# Side-chain replacements in an antibody Fv against a PC4 domain protein

The target was a transcriptional coactivator p15 (PC4) C-terminal domain-containing protein from Eubacteriales, possibly just one domain of the full protein.

Target sequence: MSSFWDSEELLGKLPKNSREEIHIKQVVKNGKEYLDIRTFWYDPADDTYKPSQKGVTIPFEVIAELKSIIQNIKE

Starting Fv: VH: EVQLQQSGPELVKPGASVKISCKASGYTFTRHIMNWVKQSPEKSLEWIGEMIPVDVEPTYNQNFKAKATLTVDQSSSTAYMQLKSLTSEDSAVYYCARDADVRTMRGTFLFDVWGTGTTVTVSS VL: DIQMTQSPASLSASVGATVTITCRTSENIKKRLAWYQQRQGKSPQLLVYAASNLLDGVPSRFSGSGSGTQYSLKINSLQSEDVARYYCQHYKDDVFTFGGGTQLEIK

Predicted complex (target, then binder):
Amino acid sequence: MSSFWDSEELLGKLPKNSREEIHIKQVVKNGKEYLDIRTFWYDPADDTYKPSQKGVTIPFEVIAELKSIIQNIKE
Amino acid sequence: EVQLQQSGPELVKPGASVKISCKASGYTFTRHIMNWVKQSPEKSLEWIGEMIPVDVEPTYNQNFKAKATLTVDQSSSTAYMQLKSLTSEDSAVYYCARDADVRTMRGTFLFDVWGTGTTVTVSS
Amino acid sequence: DIQMTQSPASLSASVGATVTITCRTSENIKKRLAWYQQRQGKSPQLLVYAASNLLDGVPSRFSGSGSGTQYSLKINSLQSEDVARYYCQHYKDDVFTFGGGTQLEIK
Repeated sequence: MSSFWDSEELLGKLPKNSREEIHIKQVVKNGKEYLDIRTFWYDPADDTYKPSQKGVTIPFEVIAELKSIIQNIKE
Repeated sequence: EVQLQQSGPELVKPGASVKISCKASGYTFTRHIMNWVKQSPEKSLEWIGEMIPVDVEPTYNQNFKAKATLTVDQSSSTAYMQLKSLTSEDSAVYYCARDADVRTMRGTFLFDVWGTGTTVTVSS
Repeated sequence: DIQMTQSPASLSASVGATVTITCRTSENIKKRLAWYQQRQGKSPQLLVYAASNLLDGVPSRFSGSGSGTQYSLKINSLQSEDVARYYCQHYKDDVFTFGGGTQLEIK
């Protein structure tokens, strides 16, 4: 099957739970760039992770603002 | 030590409801999906459903959609299952069980830690 | 739905014997099969995953085998502490189904 995105680059994976991960990707669709942050679920039928509908697609035009906001996370 | 401590036995009348608790300890509660299993003499072990605690997202076996309601309290690391409209067919031992992490047991989809069990007896 | 048939339903054997419990499935489950042990009054405990992998701490007298639609749990040199009910479970799809169970006793 064809990928939904015209191209994609995995930036990283974060654990979520025993069956799910969060994948963070830089993606392209119709000439426009996005940051996709999305829950992926483990499929035992073929031992792969598949995308879920739980996620956000952030336009690249606001990435600088997103980076600034994230700097305010208190750990 | 990973533990799932369940609430004690219930003796109830037909038509009543019960709420079973499952308190998790020894691991990060939101990092594992919680499952519920019914054990009865006539049907052995049946999967009731699962709860994704971080999302508060339950999924049910179709046979149990009208019977069971799954909830969680993340602050107390406790999962709950409510059973309603009880009949004698609901008399069973009920277990919570957490999923094994597929990253450590790759290619698997199974329950690595089980709760202590809760016996529900519905009087005739 | 993938149907599971576990056999025998009950089984008696002497200490030191070899016993085999079988689980058949209605379709190829590609070794996505687990075995659980439940001692009387206790919760189930996972013994074997992926048809043949023993969990750490499980005695080596236990072994799992099989592929396709037929799987077995074998106990060599049966011990009195092996008295329990044994269940198979498939996990090929995101549906969880258990076998009917096998009660093992010492005669």

The site on the target comprised the strand residues Pro15, Lys16, Asn17, Glu20, Glu21, Tyr42 and Tyr49, and the loop residues Ser18, Arg19, Pro44, Ala45 and Lys54. Binder residues are labelled VH or VL here, and unlabelled residues belong to the target. Numbering runs sequentially along each chain and follows no antibody scheme. All structures and binding effects were computed, not measured.

## VH Asp55 to tyrosine, VH Asp99 to phenylalanine

Versus the starting design, tyrosine in place of VH Asp55 with phenylalanine in place of VH Asp99 was predicted to bind worse. VH Asp55, in CDR-H2, had formed salt bridges with Lys16 and Lys54, and VH Asp99, in CDR-H3, with Arg19. The variant could not be placed reliably. Losing two acids opposite a basic surface was a plausible cause, though their shares could not be separated.

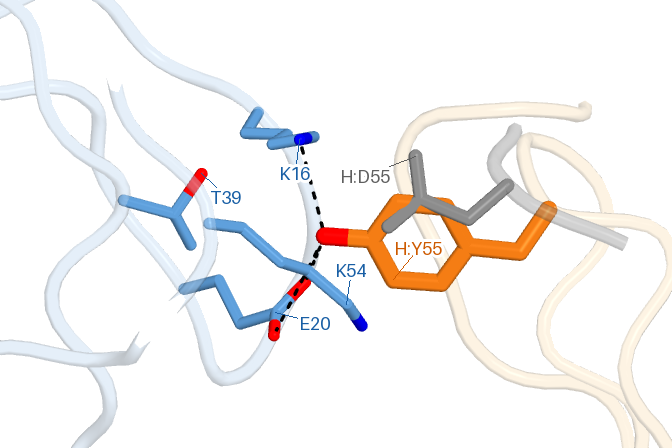
Tyrosine in place of VH Asp55 near Lys16, Glu20 and Lys54, with the old side chain gray, the new one orange and target residues blue. Dashes in these pictures mark polar contacts in a single prediction; the text follows the consensus of the predictions, so the two can differ.

## VH Ile33 to leucine, VH Arg103 to isoleucine

Leucine in place of VH Ile33 and isoleucine in place of VH Arg103 sharply lowered predicted affinity. VH Ile33, in CDR-H1, had rested against Asn17 and Arg19 and hydrogen-bonded through its backbone to Ser18. VH Arg103, in CDR-H3, had paired with Glu21 and bonded to the backbone of Asn17 and Glu20. No dependable binding geometry emerged, but an isoleucine side chain could supply none of the arginine's polar contacts.

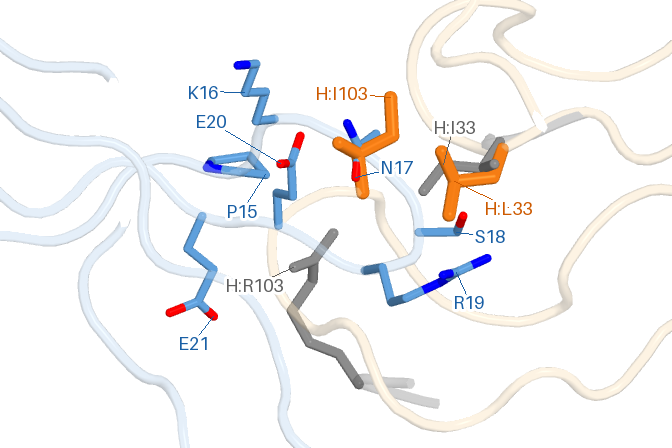
Leucine at VH 33 and isoleucine at VH 103, laid onto the earlier pose near Asn17, Arg19 and Glu21.

## VH His32 to glutamate, VH Val102 to tyrosine

In the variant with glutamate in place of VH His32 and tyrosine in place of VH Val102, the modelled interaction was greatly weakened. VH His32 had touched Ser18, while VH Val102 had shared a backbone hydrogen bond with Ser18 and lain against Arg19 and Tyr42. The new arrangement was uncertain, so crowding by the larger ring remained a conjecture.

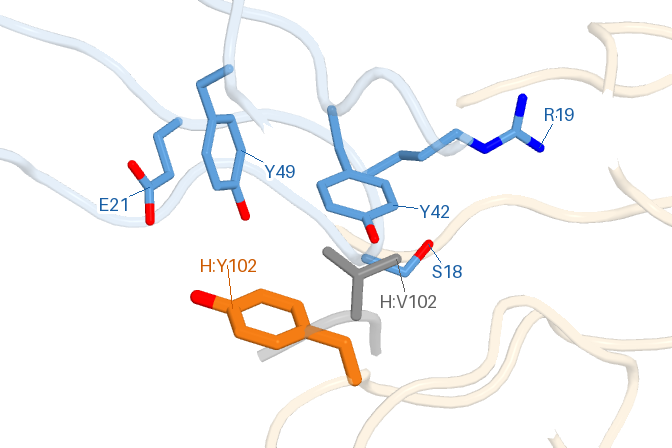
Tyrosine in place of VH Val102, laid onto the earlier pose beside Ser18, Arg19 and Tyr42.

## VH Asp101 to glutamate, VH Val102 to aspartate

Compared with the current lead, glutamate in place of VH Asp101 plus aspartate in place of VH Val102 was expected to bind far worse. Both original CDR-H3 residues had contacted Ser18, and their replacements could not be located with confidence. Putting a carboxylate where valine had met the Tyr42 ring may have carried a desolvation cost.

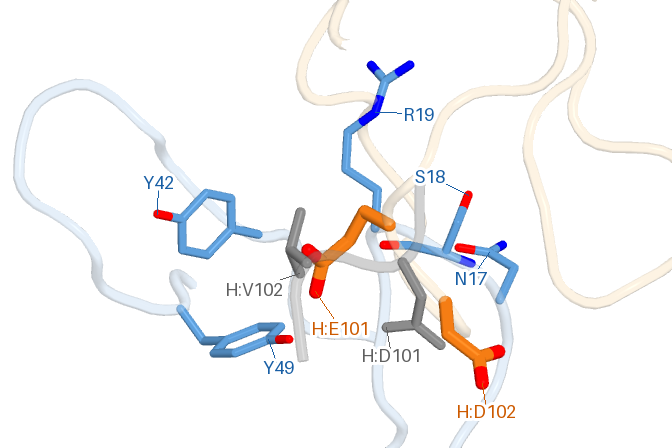
Glutamate at VH 101 and aspartate at VH 102, superposed on the earlier pose near Ser18, Arg19 and Tyr42.

## VH Asp99 to serine, VH Phe109 to glutamine

Serine in place of VH Asp99 and glutamine in place of VH Phe109 reduced computed affinity. Both CDR-H3 positions had engaged Arg19, one by charge and the other by packing. Removing both partners probably left the arginine poorly held, although no trustworthy model of the complex confirmed this. The starting design remained the current lead.

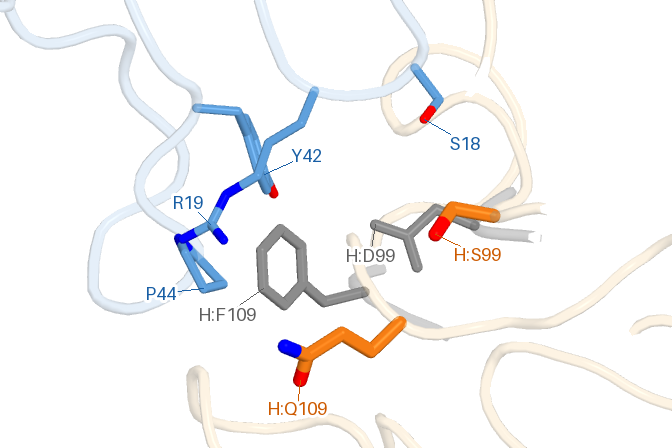
Serine at VH 99 and glutamine at VH 109, with Ser18, Arg19, Tyr42 and Pro44.

## VL Arg32 to glutamine, VL Tyr91 to arginine

With glutamine in place of VL Arg32 and arginine in place of VL Tyr91, the predicted interaction was strengthened. In CDR-L1, VL Arg32 had hydrogen-bonded to the Pro44 backbone, whereas glutamine packed against that proline. In CDR-L3, VL Tyr91 had only grazed Pro44, and the arginine put a positive charge near Arg19.

Elsewhere, VH Arg31 gained contact with Pro15, VH Asp101 eased away from Ser18, and VH Arg103 lost its bond to Asn17. These contacts, including a normally unfavorable meeting of like charges, did not readily explain the gain. Both replacements were carried forward.

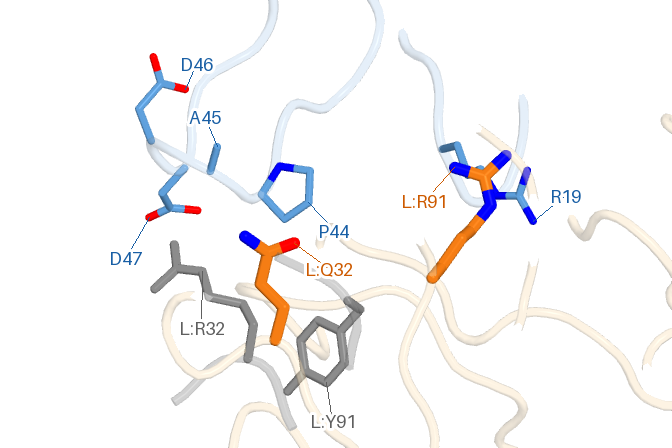
Glutamine at VL 32 and arginine at VL 91, with Arg19, Pro44 and Ala45.

## VH Val54 to leucine, VH Asp99 to glutamate

Versus the current lead, leucine in place of VH Val54 with glutamate in place of VH Asp99 was predicted to bind better. In that lead, VH Val54 of CDR-H2 had lacked a consistent contact, but leucine reached Lys16. Glutamate kept the Arg19 salt bridge and added packing and a hydrogen bond with Ser18. An extra carbon in each side chain plausibly supplied useful reach.

Hydrogen bonds also formed from VH Arg103, VL Lys30 and VL Gln32 to the backbones of Asn17, Ala45 and Pro44, respectively. Some contacts were lost, including a salt bridge from VH Arg106 to Asp47. This variant became the current lead.

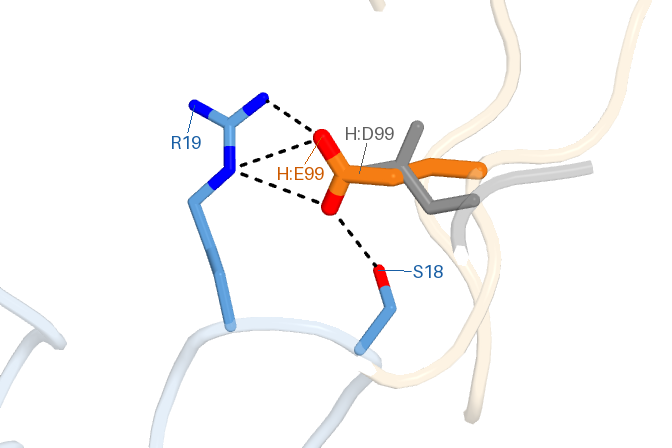
Glutamate in place of VH Asp99, beside Ser18 and Arg19.

## VH Ile52 to tyrosine, VH Asp55 to glutamate

Tyrosine in place of VH Ile52 and glutamate in place of VH Asp55 greatly lowered modelled affinity. Tyrosine packed against Asn17, which isoleucine had only brushed. Glutamate kept the bridge to Lys54 but lost Lys16, and neighboring VH Glu57 lost its own bridge to Lys54. The added packing apparently did not compensate for the disturbed CDR-H2 charge pairs.

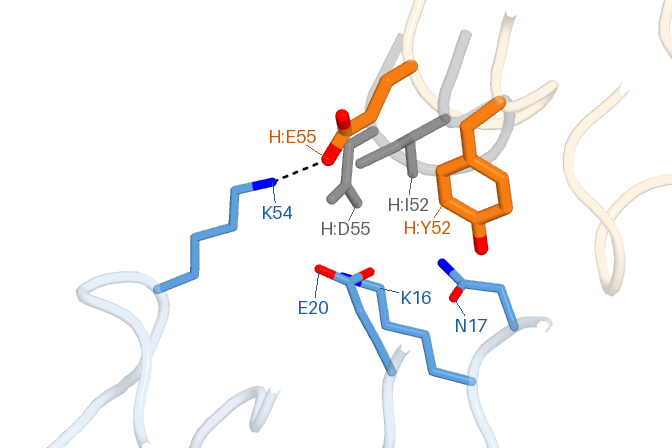
Tyrosine at VH 52 and glutamate at VH 55, with Lys16, Asn17, Glu20 and Lys54.

## VH Asp55 to glutamate, VH Thr108 to valine

In the variant with glutamate in place of VH Asp55 and valine in place of VH Thr108, the computed interaction was weakened. Glutamate again bridged only to Lys54, and it stayed near the like-charged Glu20. Neither residue at VH 108, in CDR-H3, made a lasting target contact. This suggested that the shorter acid fitted the two lysines better, though an indirect effect of valine was not excluded.

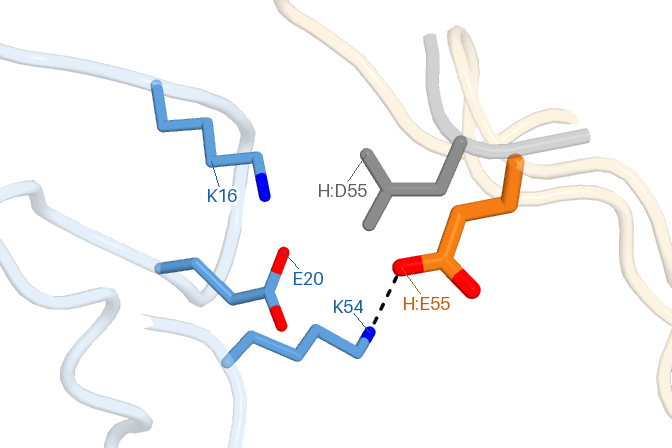
Glutamate in place of VH Asp55, with Lys16, Glu20 and Lys54.

## VH His32 to glutamate, VH Asp101 to serine

Against the current lead, glutamate in place of VH His32 with serine in place of VH Asp101 was expected to bind far worse. Both positions made only glancing contact with Ser18, before and after. However, VH Arg31, VH Ile33 and VH Glu99 all lost their hydrogen bonds to that serine. One or both replaced residues may therefore have helped position the loops around it.

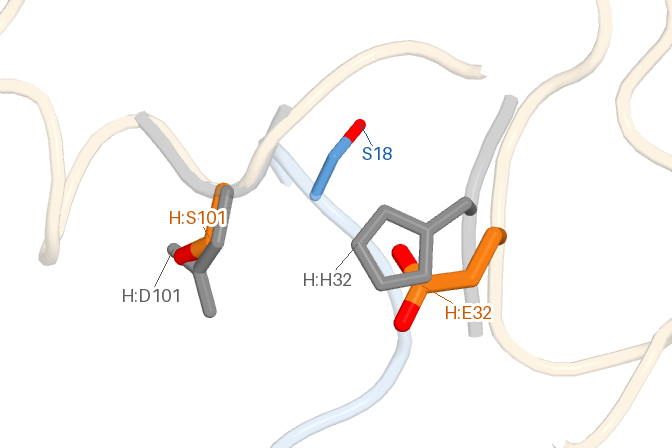
Glutamate at VH 32 and serine at VH 101, near Ser18.

## VH Glu99 to phenylalanine, VH Phe109 to leucine

Phenylalanine in place of VH Glu99 and leucine in place of VH Phe109 left predicted affinity about unchanged. The new ring packed against Ser18 and Arg19, with a backbone hydrogen bond to Ser18. Leucine retained contact with Tyr42 and Pro44 but not Arg19.

The salt bridges from VH Glu99 and VH Glu50 to Arg19 disappeared, while VH His32, VH Asp101 and VH Val102 gained packing on the Ser18–Arg19 loop. Closer packing seemed to offset the lost charge pairing. The current lead was kept.

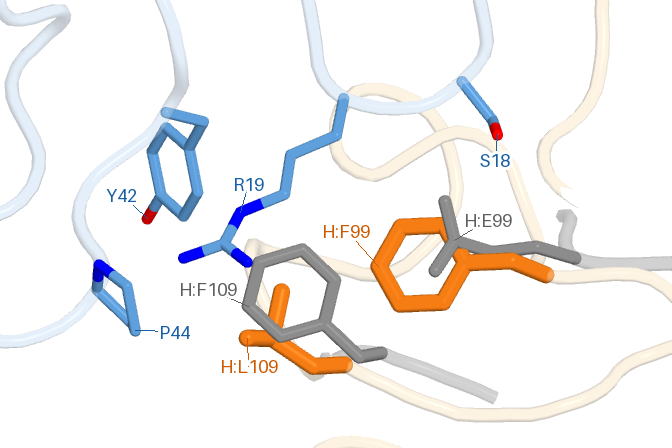
Phenylalanine at VH 99 and leucine at VH 109, with Ser18, Arg19, Tyr42 and Pro44.

## VH Glu50 to proline, VH Asp55 to isoleucine

With proline in place of VH Glu50 and isoleucine in place of VH Asp55, the modelled interaction was severely weakened. These CDR-H2 acids had between them paired with Arg19, Lys16 and Lys54. The variant's placement was unresolved, but neither replacement could form a salt bridge, and proline may also have distorted the backbone.

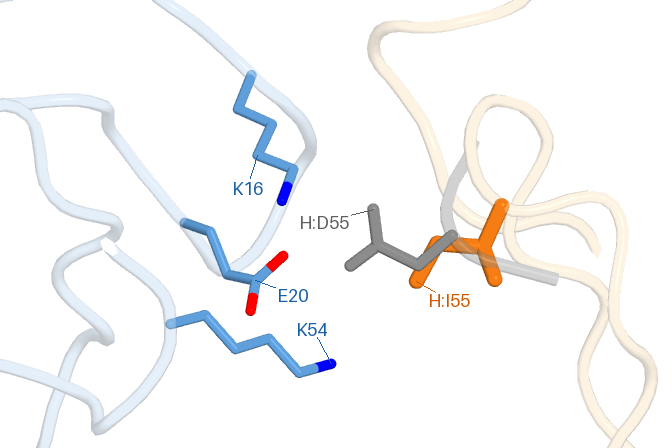
Isoleucine in place of VH Asp55, with Lys16, Glu20 and Lys54.

## VH Gly107 to alanine, VH Phe109 to arginine

Relative to the current lead, alanine in place of VH Gly107 with arginine in place of VH Phe109 was predicted to bind much worse. Alanine turned a marginal CDR-H3 contact with Tyr42 into packing. Arginine still lay against Arg19 and Pro44 but lost Tyr42, and VH Glu99 lost its hold on Ser18. Repulsion from Arg19, which already had VL Arg91 nearby, may have contributed.

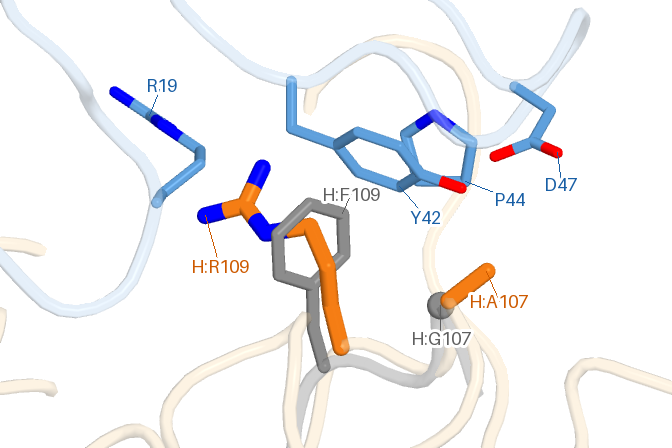
Alanine at VH 107 and arginine at VH 109, with Arg19, Tyr42 and Pro44.

## VH Glu50 to phenylalanine, VH Leu54 to valine

Phenylalanine in place of VH Glu50 and valine in place of VH Leu54 cut computed affinity steeply. Phenylalanine traded the Arg19 salt bridge for packing, and valine scarcely reached Lys16. VL Asp94 picked up a bridge to Arg19, but VH Glu99 lost its Ser18 contacts. The damage could have come from either replacement or both.

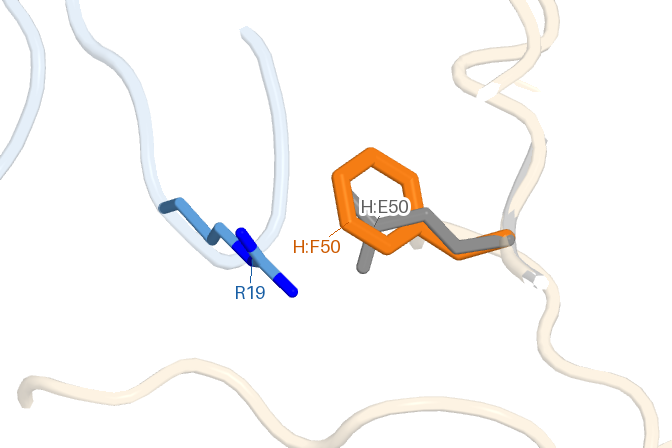
Phenylalanine in place of VH Glu50, beside Arg19.

## VH Thr30 to tyrosine, VH Val102 to isoleucine

In the variant with tyrosine in place of VH Thr30 and isoleucine in place of VH Val102, the predicted interaction was weakened. VH 30, in CDR-H1, stayed at the fringe of Lys16 and Asn17. Isoleucine kept valine's contacts and added Arg19, but VH Phe109 lost Tyr42 and VL Lys30 lost its bond to Ala45. The extra bulk may have shifted the neighboring contacts.

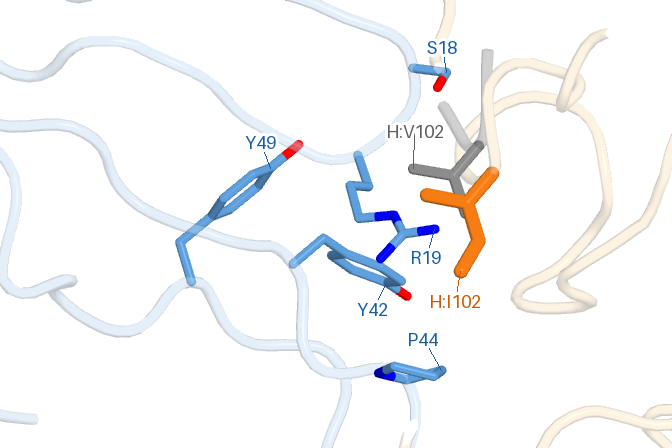
Isoleucine in place of VH Val102, with Ser18, Arg19, Tyr42 and Pro44.

## VH Asp101 to asparagine, VH Val102 to glutamine

Versus the current lead, asparagine in place of VH Asp101 with glutamine in place of VH Val102 was computed to bind worse. Asparagine sat more closely against Ser18, and glutamine preserved the Ser18 backbone bond and Tyr42 packing. The local contacts thus offered little explanation, though bonds from VH Arg103 to Asn17 and from VL Lys30 to Ala45 were lost.

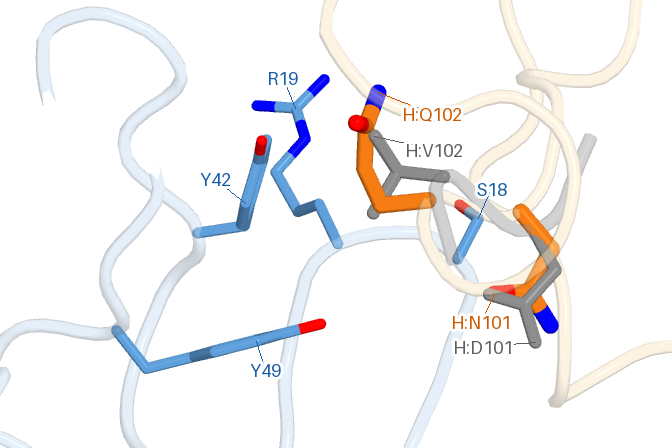
Asparagine at VH 101 and glutamine at VH 102, with Ser18, Arg19 and Tyr42.

## VH Arg31 to serine, VH Asp101 to proline

Serine in place of VH Arg31 and proline in place of VH Asp101 lowered expected affinity. Serine kept the CDR-H1 backbone bond to Ser18 but gave up the packing against Pro15. Proline, like aspartate, hardly met Ser18. It may have reshaped CDR-H3, where VH Arg103 lost Asn17 and gained Tyr42, and VH Phe109 lost Tyr42.

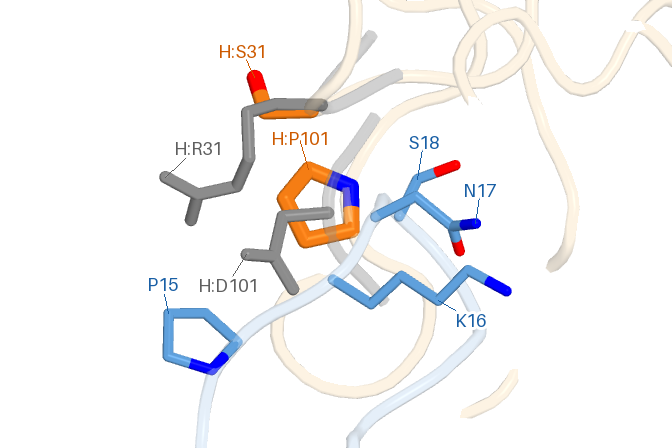
Serine at VH 31 and proline at VH 101, with Pro15, Lys16, Asn17 and Ser18.

## VH Arg31 to serine, VH Leu54 to isoleucine

With serine in place of VH Arg31 and isoleucine in place of VH Leu54, the modelled interaction was weakened. The Pro15 contact again disappeared, isoleucine only skimmed Lys16 and Asn17, and VH Ile33 lost its packing with Asn17. Like valine, the β-branched isoleucine appeared less able than leucine to reach Lys16, though its effect was not isolated.

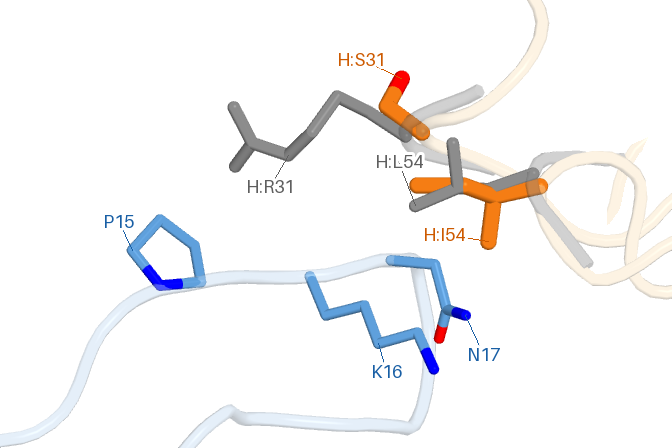
Serine at VH 31 and isoleucine at VH 54, with Pro15, Lys16 and Asn17.

## The final design

The best design carried glutamine in place of VL Arg32, arginine in place of VL Tyr91, leucine in place of VH Val54 and glutamate in place of VH Asp99. It was predicted to bind far better than the starting Fv, with moderate confidence in the modelled interface.

Final Fv: VH: EVQLQQSGPELVKPGASVKISCKASGYTFTRHIMNWVKQSPEKSLEWIGEMIPLDVEPTYNQNFKAKATLTVDQSSSTAYMQLKSLTSEDSAVYYCAREADVRTMRGTFLFDVWGTGTTVTVSS VL: DIQMTQSPASLSASVGATVTITCRTSENIKKQLAWYQQRQGKSPQLLVYAASNLLDGVPSRFSGSGSGTQYSLKINSLQSEDVARYYCQHRKDDVFTFGGGTQLEIK

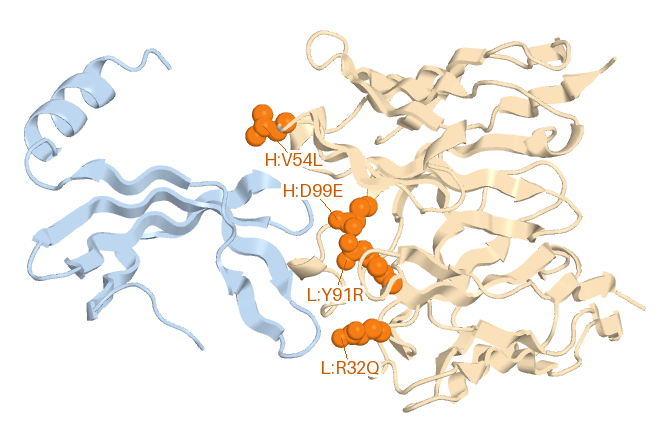
The whole final complex, with the target pale blue, the binder pale orange and side chains that differ from the start as orange spheres.

## What the predictions favored at this site

Because replacements came in pairs, preferences at single positions remained inferences. The predictions favored a binder that enclosed Ser18 and Arg19. Ser18 was held by the backbones of VH Arg31, VH Ile33 and VH Val102 and by the side chain of VH Glu99. Arg19 met acids at VH 50 and VH 99 and hydrophobic side chains at VH 33 and VH 109. Phenylalanine at VH 99 together with leucine at VH 109 was a comparable alternative.

Around this center, the models favored a short acid at VH 55 for Lys16 and Lys54, supported by VH Glu57, along with leucine at VH 54 and a long side chain at VH 31 to reach Pro15. They also favored compact valine at VH 102 against Tyr42, and arginine at VH 103 for Asn17, Glu21 and Tyr49. VL Lys30 and VL Gln32 supplied hydrogen bonds to the Pro44–Ala45 backbone, while the role of VL Arg91 stayed unexplained.

The changes to avoid, on these predictions, were removing or lengthening the acid at VH 55, proline or phenylalanine at VH 50, glutamate at VH 32, larger or polar residues at VH 102, and polar or positive residues at VH 109. Every variant that replaced VH Asp101 also fared worse despite its sparse contacts, and a new local contact was no guarantee of better predicted binding when hydrogen bonds elsewhere were lost.